Side-chain changes in a minibinder against an Aquificaceae redoxin domain-containing protein

The target is a redoxin domain-containing protein from Aquificaceae, possibly a single domain of it.

Target sequence: MIKALLFFIFLILLSCKEETIYDLTFFDLSGRAVKIGSQGNKLLLYVWSGTCIGHTEDLKVLNSNYEKLTKDYLVVSVAVFMTSEGIKEFLQKVKIEPRFPILADPKGNLTEIEKLIFLPATLVFTPEGKLLNNYPRFPLQRLMSGLHHHY

Starting binder sequence: MSEALKRRVKRILQKVKEDPDNAEEVIEELEDIARRAMAKGDDEAVDLLWKIIKDLRKLQYKIKQGEDIDEVLAAIFSAVD

Folding the sequences together gives this model.
């Protein structure tokens, strides 16, 4: 009896859901702890760091197309290995007023659940937090064309 | 992963040992190697390069914050031993 109960408890623990992108804590530009809230749409996550090349151009393209993208996506950007203050300084330097949330991940917690060999990158997740795509840079045409649902 | 590739990665990483501020240049060189490894389907090389590149990015952050870098440097070089 006791062995069967311990085995059952063990099986329940093994069926716990894995950590997803929605379980991670990030920081908004005010330094406040936030989580990305699933809203029933696919998540379009643009990921960069302060040492990337091309992220300024990509952020501008994203900003210019934000309204079109939000028809199909929840749109969020994460800067890995940057503080909220570092992101603000960067945005002021390059004169970007973001129309989408840009979140700080100073310890790179995102890199512990996703391989990010090449940055900057655009990740697409299901509403449940399963990775569908990992694109280099910000491929606007692919994101708008529905090419991703061929997978 | 071939021994020749491992020796090349070790040689590139010596630039970081000489000067940790070389991490940006080293990341770029390793990304080029990772692209070629990915094109060839060399998953073992891609996984190793990912771990090293991730730790090099952590190194850059710690340098900017003025934090101790000894542990992350040790992790980088132990990956190629």
């Amino acid at each position: 009896m006791i062995k069967a109960l311990l085995f059952f408890i063990f099986l329940i623990l093994l069926s716990c859901k894995e950590e997803t992108i929605y379980d991670l804590t990030f920081f908004d530009l005010s330094g406040r702890a936030v989580k990305i809230g699933s809203q029933g749409n696919k998540l379009l996550l643009y990921v960069w760091s302060g040492t990337c090349i091309g992220h300024t151009e990509d952020l501008k393209v994203l900003n210019s197309n934000y309204e079109k993208l939000t028809k199909d996506y929840l749109v969020v950007s994460v800067a890995v290995f940057m503080t909220s203050e570092g992101i603000k300084e960067f945005l002021q330097k390059v004169k970007i007023e973001p129309r989408f949330p840009i979140l700080a991940d100073p310890k790179g917690n995102l890199t512990e659940i996703e391989k990010l060999i090449f940055l900057p990158a655009t990740l697409v997740f299901t509403p449940e937090g399963k990775l569908l795509n990992n694109y280099p840079r910000f491929p606007l045409q692919r994101l708008m064309s529905g090419l991703h649902h061929h997978y | 992963m071939s021994e020749a590739l491992k020796r090349r990665v070790k040689r590139i990483l010596q630039k970081v040992k000489e000067d940790p501020d070389n991490a940006e240049e080293v990341i770029e060189e390793l990304e080029d190697i990772a692209r070629r490894a990915m094109a060839k389907g060399d998953d073992e090389a891609v996984d190793l390069l990912w771990k090293i590149i991730k730790d090099l990015r952590k190194l850059q952050y710690k340098i900017k914050q003025g934090e101790d870098i000894d542990e992350v440097l040790a992790a980088i070089f132990s990956a190629v031993d």

All structures and effects described here come from computational predictions of the complex, and none has been measured.

The first mutant combines K54L and Y61M, both in helix 3 of the binder, and is a poorer predicted binder than the starting design. Originally, K54 lies against target T111 and forms a salt bridge with target E112, while the Y61 ring rests on target F81 and P106. The mutant cannot be placed reliably on the target, so its contacts are unknown. Leucine cannot form a salt bridge and methionine lacks a flat aromatic face, and either loss could contribute. The starting design remains the template, the best design so far, on which the next mutant is built.

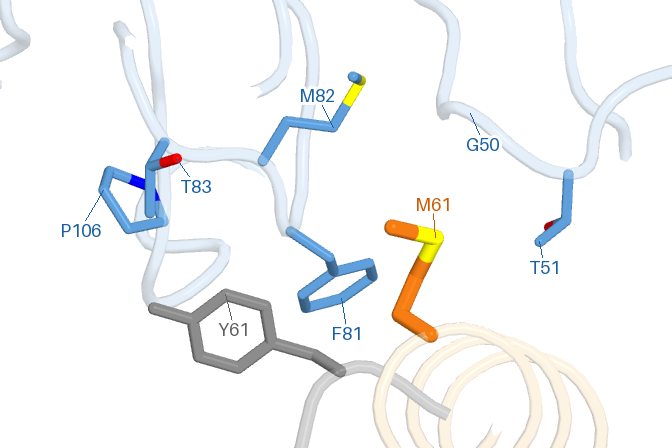
Y61M is shown near target F81, M82, T83 and P106, with the old side chain in gray, the new one in orange and target residues in blue. Here and below, any dashes link polar atoms that lie close in one sampled model; the text counts only contacts that most of the models share.

Pairing E31K in helix 2 with K54F in helix 3 sends computed binding sharply down. In the template, E31 lies against target F118, and K54 pairs with target E112. The mutant reverses the first charge and removes the second, and no dependable model of the complex results. The effect cannot be assigned to either change alone, and the pair is dropped.

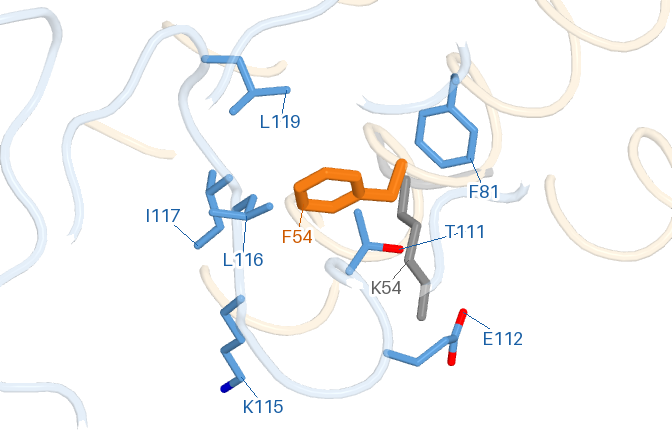
K54F is overlaid on the template's pose, near target F81, T111 and E112.

W50R, in helix 3, is predicted to improve binding. The tryptophan lies across target T111, K115, L116 and I117. Arginine keeps contact with K115 through I117 and adds a salt bridge to target E112, so a long side chain with a charged tip appears to suit this partly polar surface. Neighboring binder residues also adjust. K54 moves from target T111 to F81, and Y61 gains contact with target M82 and a hydrogen bond to the T83 backbone. These gains seem to outweigh the loss of the salt bridge from D47 to target K115 and the hydrogen bond from R57 to the target L116 backbone. W50R enters the template.

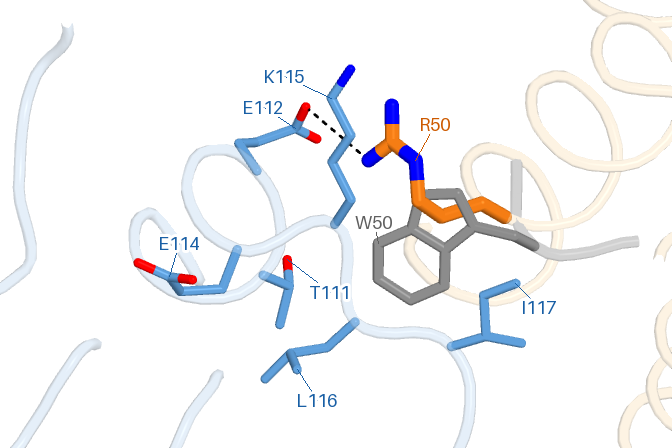
W50R is shown with target T111, E112, K115, L116 and I117.

With R50Q and K58V together in helix 3, computed binding goes down. Glutamine still touches target K115 and I117 and hydrogen-bonds to the T111 backbone, but it gives up arginine's salt bridge to E112 and its contact with L116. Valine touches target F81, as the lysine does. Elsewhere, binder D47 recovers its salt bridge, while Q60 leaves target T51 and Y61 loses its hydrogen bond to target T83. Removing positive charge near target E112 is a plausible cause, although the two changes are not separated. The template keeps R50 and K58.

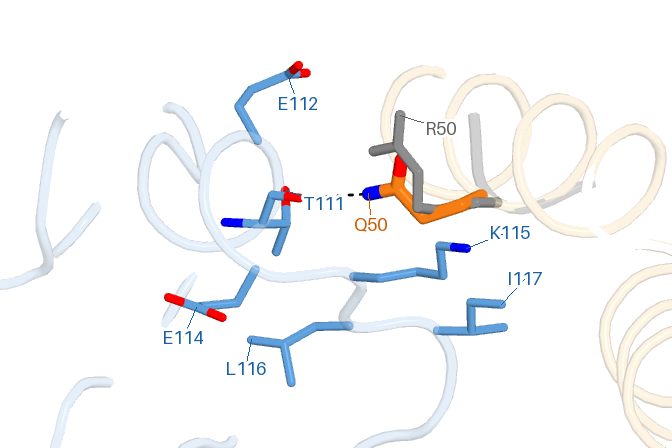
R50Q is shown with target T111, E112, K115, L116 and I117.

The mutant carrying E28H in helix 2 and K54F in helix 3 is a much better predicted binder. E28 has no persistent contact with the target, whereas histidine reaches target I53. F54 lies against target F81 and E112, as the lysine does, but offers an aromatic ring in place of a salt bridge. Binder A34 also comes into contact with target F118, while R50 loses its own salt bridge to E112. Added packing against nonpolar side chains may more than repay the lost charge pairs, though neither change can be credited separately. The result does show that F54 can be accommodated, which casts suspicion on E31K in the earlier pairing. Both E28H and K54F are carried forward.

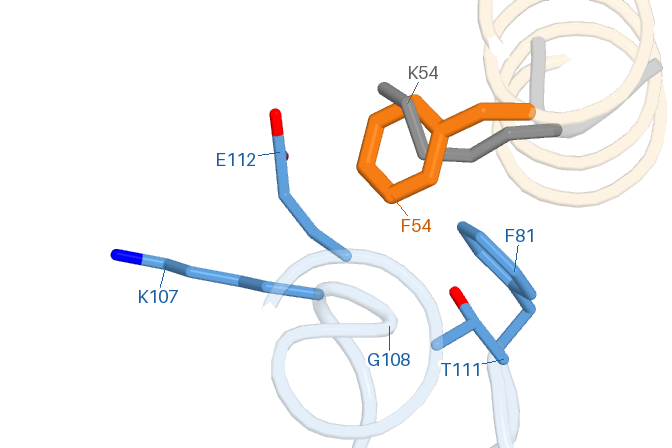
K54F is shown among target F81, K107, G108, T111 and E112.

Computed binding goes up with E24A, in helix 2. The glutamate only grazes target T51, and the alanine makes no lasting contact, so new interactions do not explain the gain. Alanine favors helix formation, and it may help to remove a charge that has no partner at the edge of the interface. The template now includes A24.

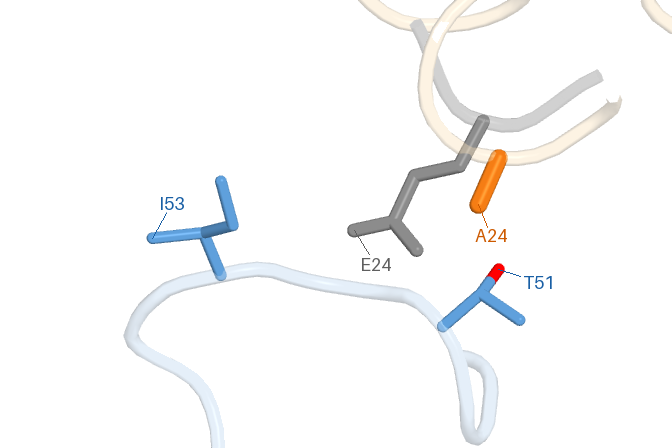
E24A is shown beside target T51 and I53.

E31K and A34K, introduced together in helix 2, are predicted to impair binding severely. Both original residues touch target F118, and the mutant has no well-defined position on the target. A long lysine could crowd the space where alanine meets the ring, and two new positive charges near target K115 could be unfavorable. These explanations remain tentative, and neither change is kept.

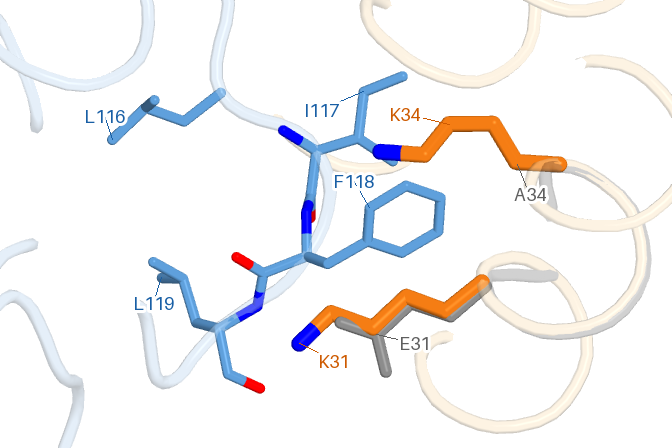
E31K and A34K are overlaid on the template's pose, beside target L116, I117, F118 and L119.

Combining R35D in helix 2 with R57K in helix 3 gives a far poorer predicted binder. In the template, R35 rests on target F118, while R57 lies against target F81 and L119 and hydrogen-bonds to the I117 backbone. The mutant's placement is too uncertain to read contacts from it. Aspartate has little length to lay against a ring, and lysine keeps arginine's charge but lacks its broad, hydrogen-bonding guanidinium group. Either could matter, and both arginines stay.

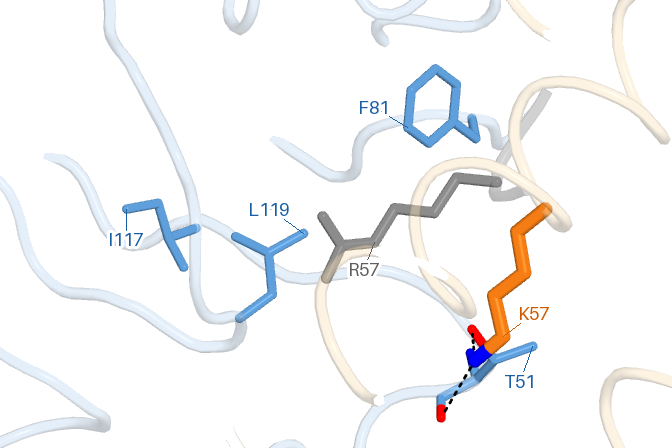
R57K is shown with target T51, F81, I117 and L119.

Q65E, in helix 3, leaves computed binding essentially unchanged. Glutamine and glutamate both merely brush target T83, which suggests that this position is too peripheral for the added charge to matter. The template retains Q65.

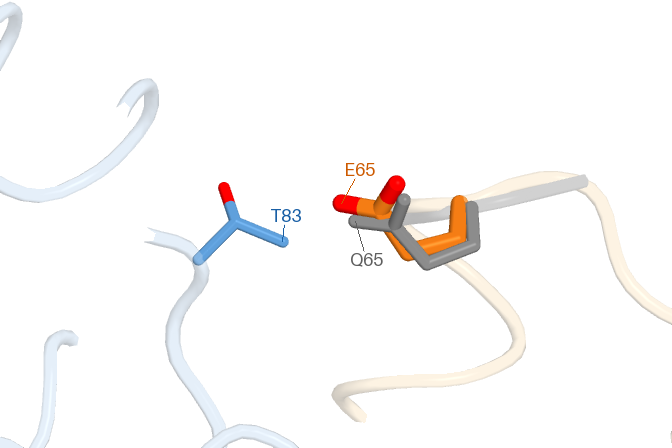
Q65E is shown beside target T83.

Computed binding falls with R35F, in helix 2. Phenylalanine touches target F118 just as arginine does, and binder R50 even regains its salt bridge to target E112, so the contacts do not account for the decline. Arginine may suit the site because it can lie against the ring while keeping its charged end in water. The change is not adopted.

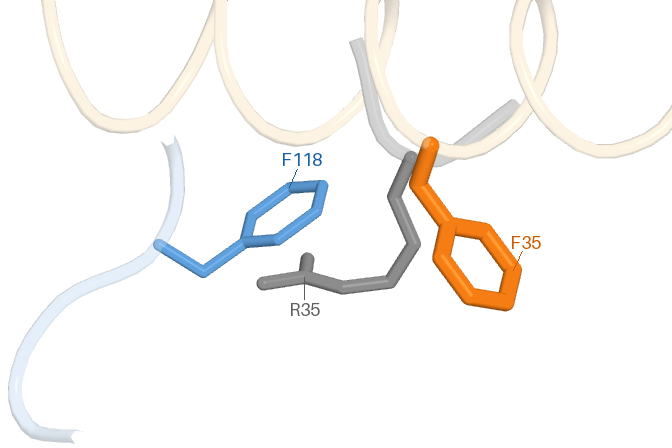
R35F is shown against target F118.

The helix 3 change R57M is predicted to impair binding greatly. Methionine keeps the contact with target L119 but loses both the contact with F81 and the hydrogen bond to the I117 backbone. Binder F54 shifts from target E112 toward T111, L116 and L119, and R50 leaves target K115. Arginine thus appears to tie two target loops together, with a polar tip that a nonpolar side chain of similar length cannot replace. This also fits the earlier mutant containing R57K. R57 stays in the template.

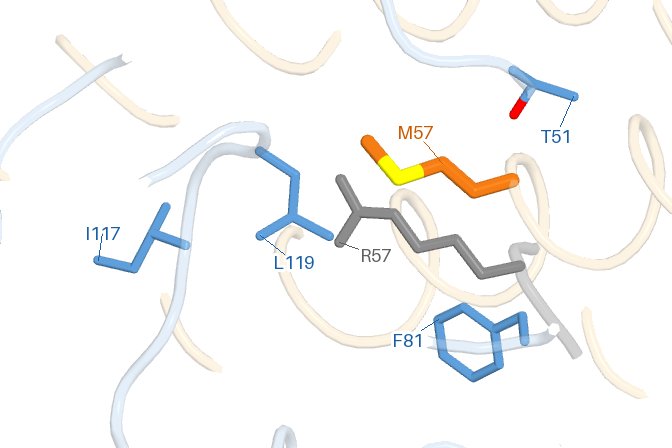
R57M is shown with target T51, F81, I117 and L119.

Q60A, also in helix 3, yields a better predicted binder. The glutamine touches target T51 and hydrogen-bonds to it, whereas alanine hardly reaches it. Helix 2 of the binder takes over this contact: A24 and I27 now lie against T51, and H28 hydrogen-bonds to its backbone. The smaller side chain probably lets the target loop settle against helix 2, so giving up a hydrogen bond can pay when it makes room for a closer fit. Q60A joins the template.

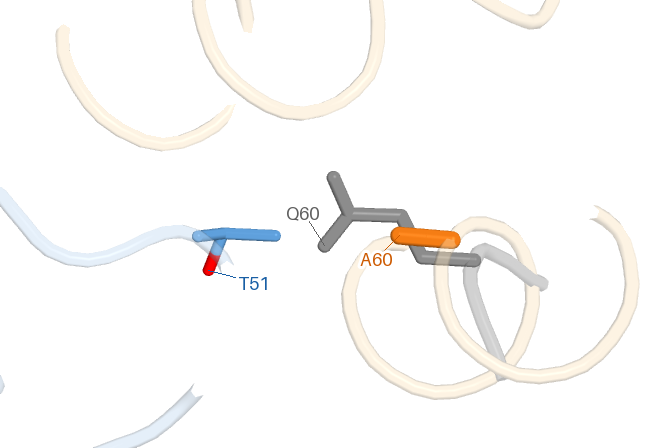
Q60A is shown beside target T51.

E31K on its own lowers computed binding steeply. In the current template, this helix 2 glutamate touches target F118 and hydrogen-bonds to the L119 backbone. Lysine keeps the ring contact but not the bond, as expected if the partner is a backbone NH that needs an acceptor. The disturbance spreads, with binder H28 losing its bond to target T51, A34 leaving target F118 and Y61 leaving target P106. E31K could therefore explain much of the decline in both earlier pairs that contain it. It is set aside.

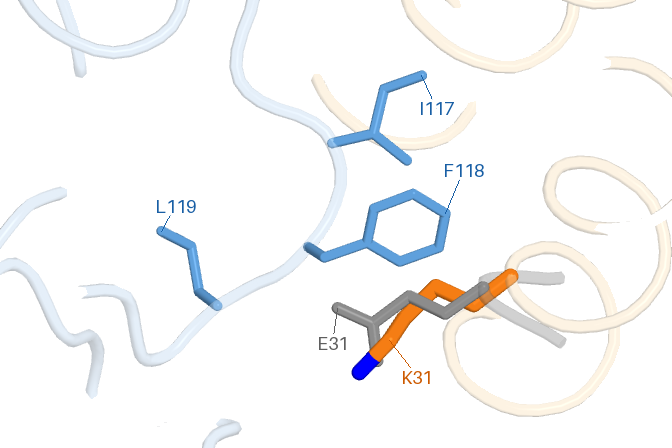
E31K is shown with target I117, F118 and L119.

E31A, at the same position, makes a poorer predicted binder, although the drop is smaller than with lysine. Alanine still touches target F118 and the other contacts hold, but the hydrogen bond to the target L119 backbone is gone. This points to a contribution from that bond itself, with lysine adding a further penalty through its charge or bulk. E31 is retained.

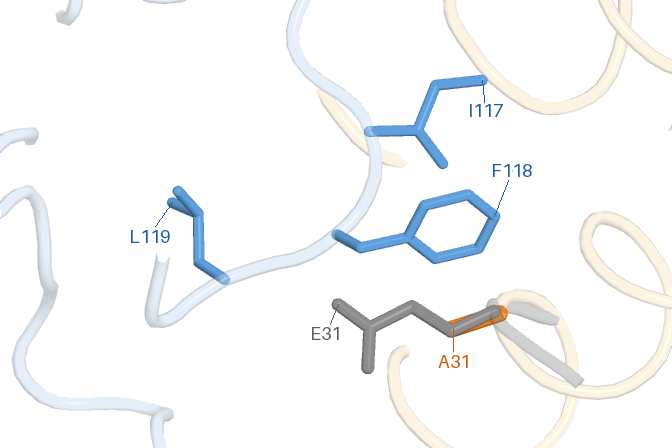
E31A is shown with target I117, F118 and L119.

Computed binding stays about level with H28L, in helix 2. Leucine preserves the contact with target I53 but cannot form histidine's hydrogen bond to the target T51 backbone. Either that bond adds little or leucine's nonpolar surface makes up for it. With no clear gain, the template keeps H28.

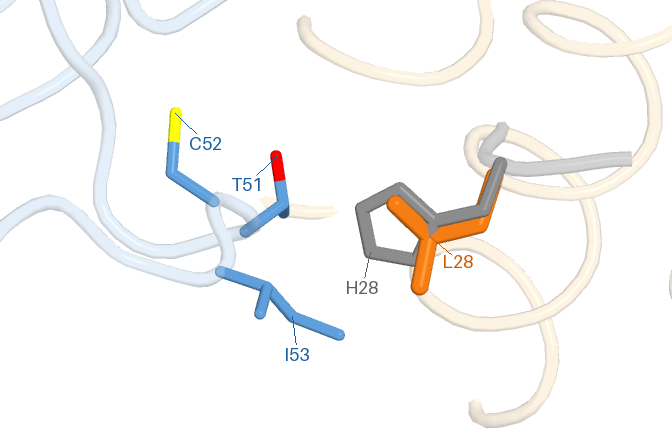
H28L is shown with target T51, C52 and I53.

E31D, in helix 2, is predicted to impair binding by a wide margin. Aspartate has the same charge as glutamate but is one methylene shorter, and it makes only glancing contact with target F118 and no hydrogen bond to L119. Binder R57 trades its bond to the target I117 backbone for one to T51, A24 leaves target T51, and R50 leaves target K115. Negative charge alone is evidently insufficient. A carboxylate that falls short of its partner may disturb the site more than alanine's absence of one, and the template is unchanged.

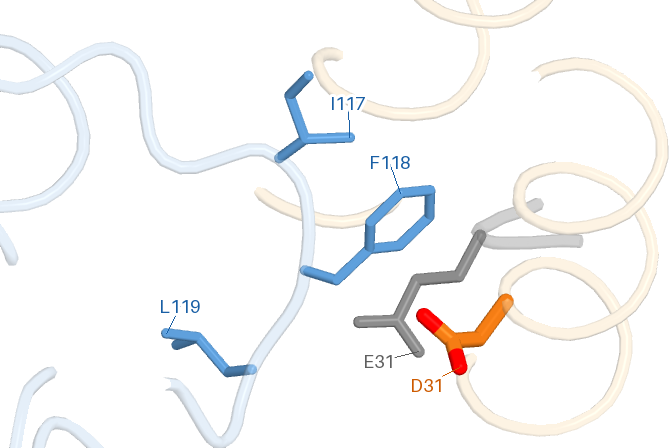
E31D is shown with target I117, F118 and L119.

The best design overall carries E24A, E28H, W50R, K54F and Q60A. It is a much better predicted binder than the starting design, and its interface is modelled with confidence.

Final binder sequence: MSEALKRRVKRILQKVKEDPDNAAEVIHELEDIARRAMAKGDDEAVDLLRKIIFDLRKLAYKIKQGEDIDEVLAAIFSAVD

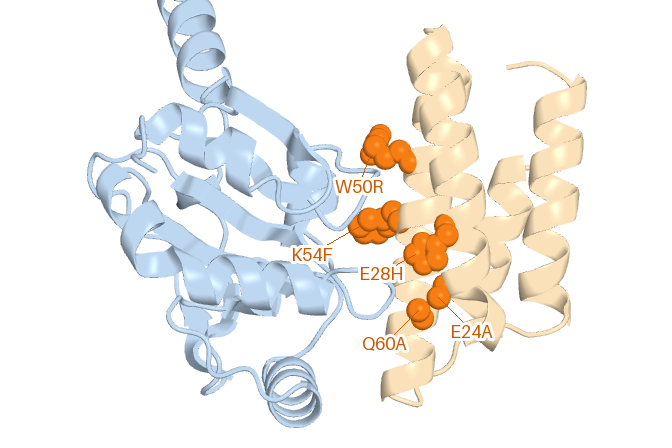
The final complex is shown with the target in pale blue, the binder in pale orange and the side chains that differ from the start as orange spheres.

The predictions favor a binder that holds the target's I117 to L119 loop through both packing and backbone hydrogen bonds. Binder E31 and R57 supply those bonds and have the clearest requirements: a full-length glutamate at 31 and an arginine at 57. Binder A34, R35 and M38 also surround target F118, with arginine preferred to phenylalanine at 35. Arginine is favored over tryptophan at 50, beside target K115 and I117, even though its salt bridge does not persist in the final design. Target F81 is covered by binder F54, R57, K58 and Y61, although the support for aromatic rings at 54 and 61 comes only from paired changes.

Near target T51, the predictions favor alanine at binder positions 24 and 60. Histidine and leucine serve about equally at 28 against target I53, and position 65 accepts glutamine or glutamate. The changes to avoid are shortening or reversing the charge of E31, removing the polar tip of R57 and, less certainly, crowding target F118 with a long side chain at 34.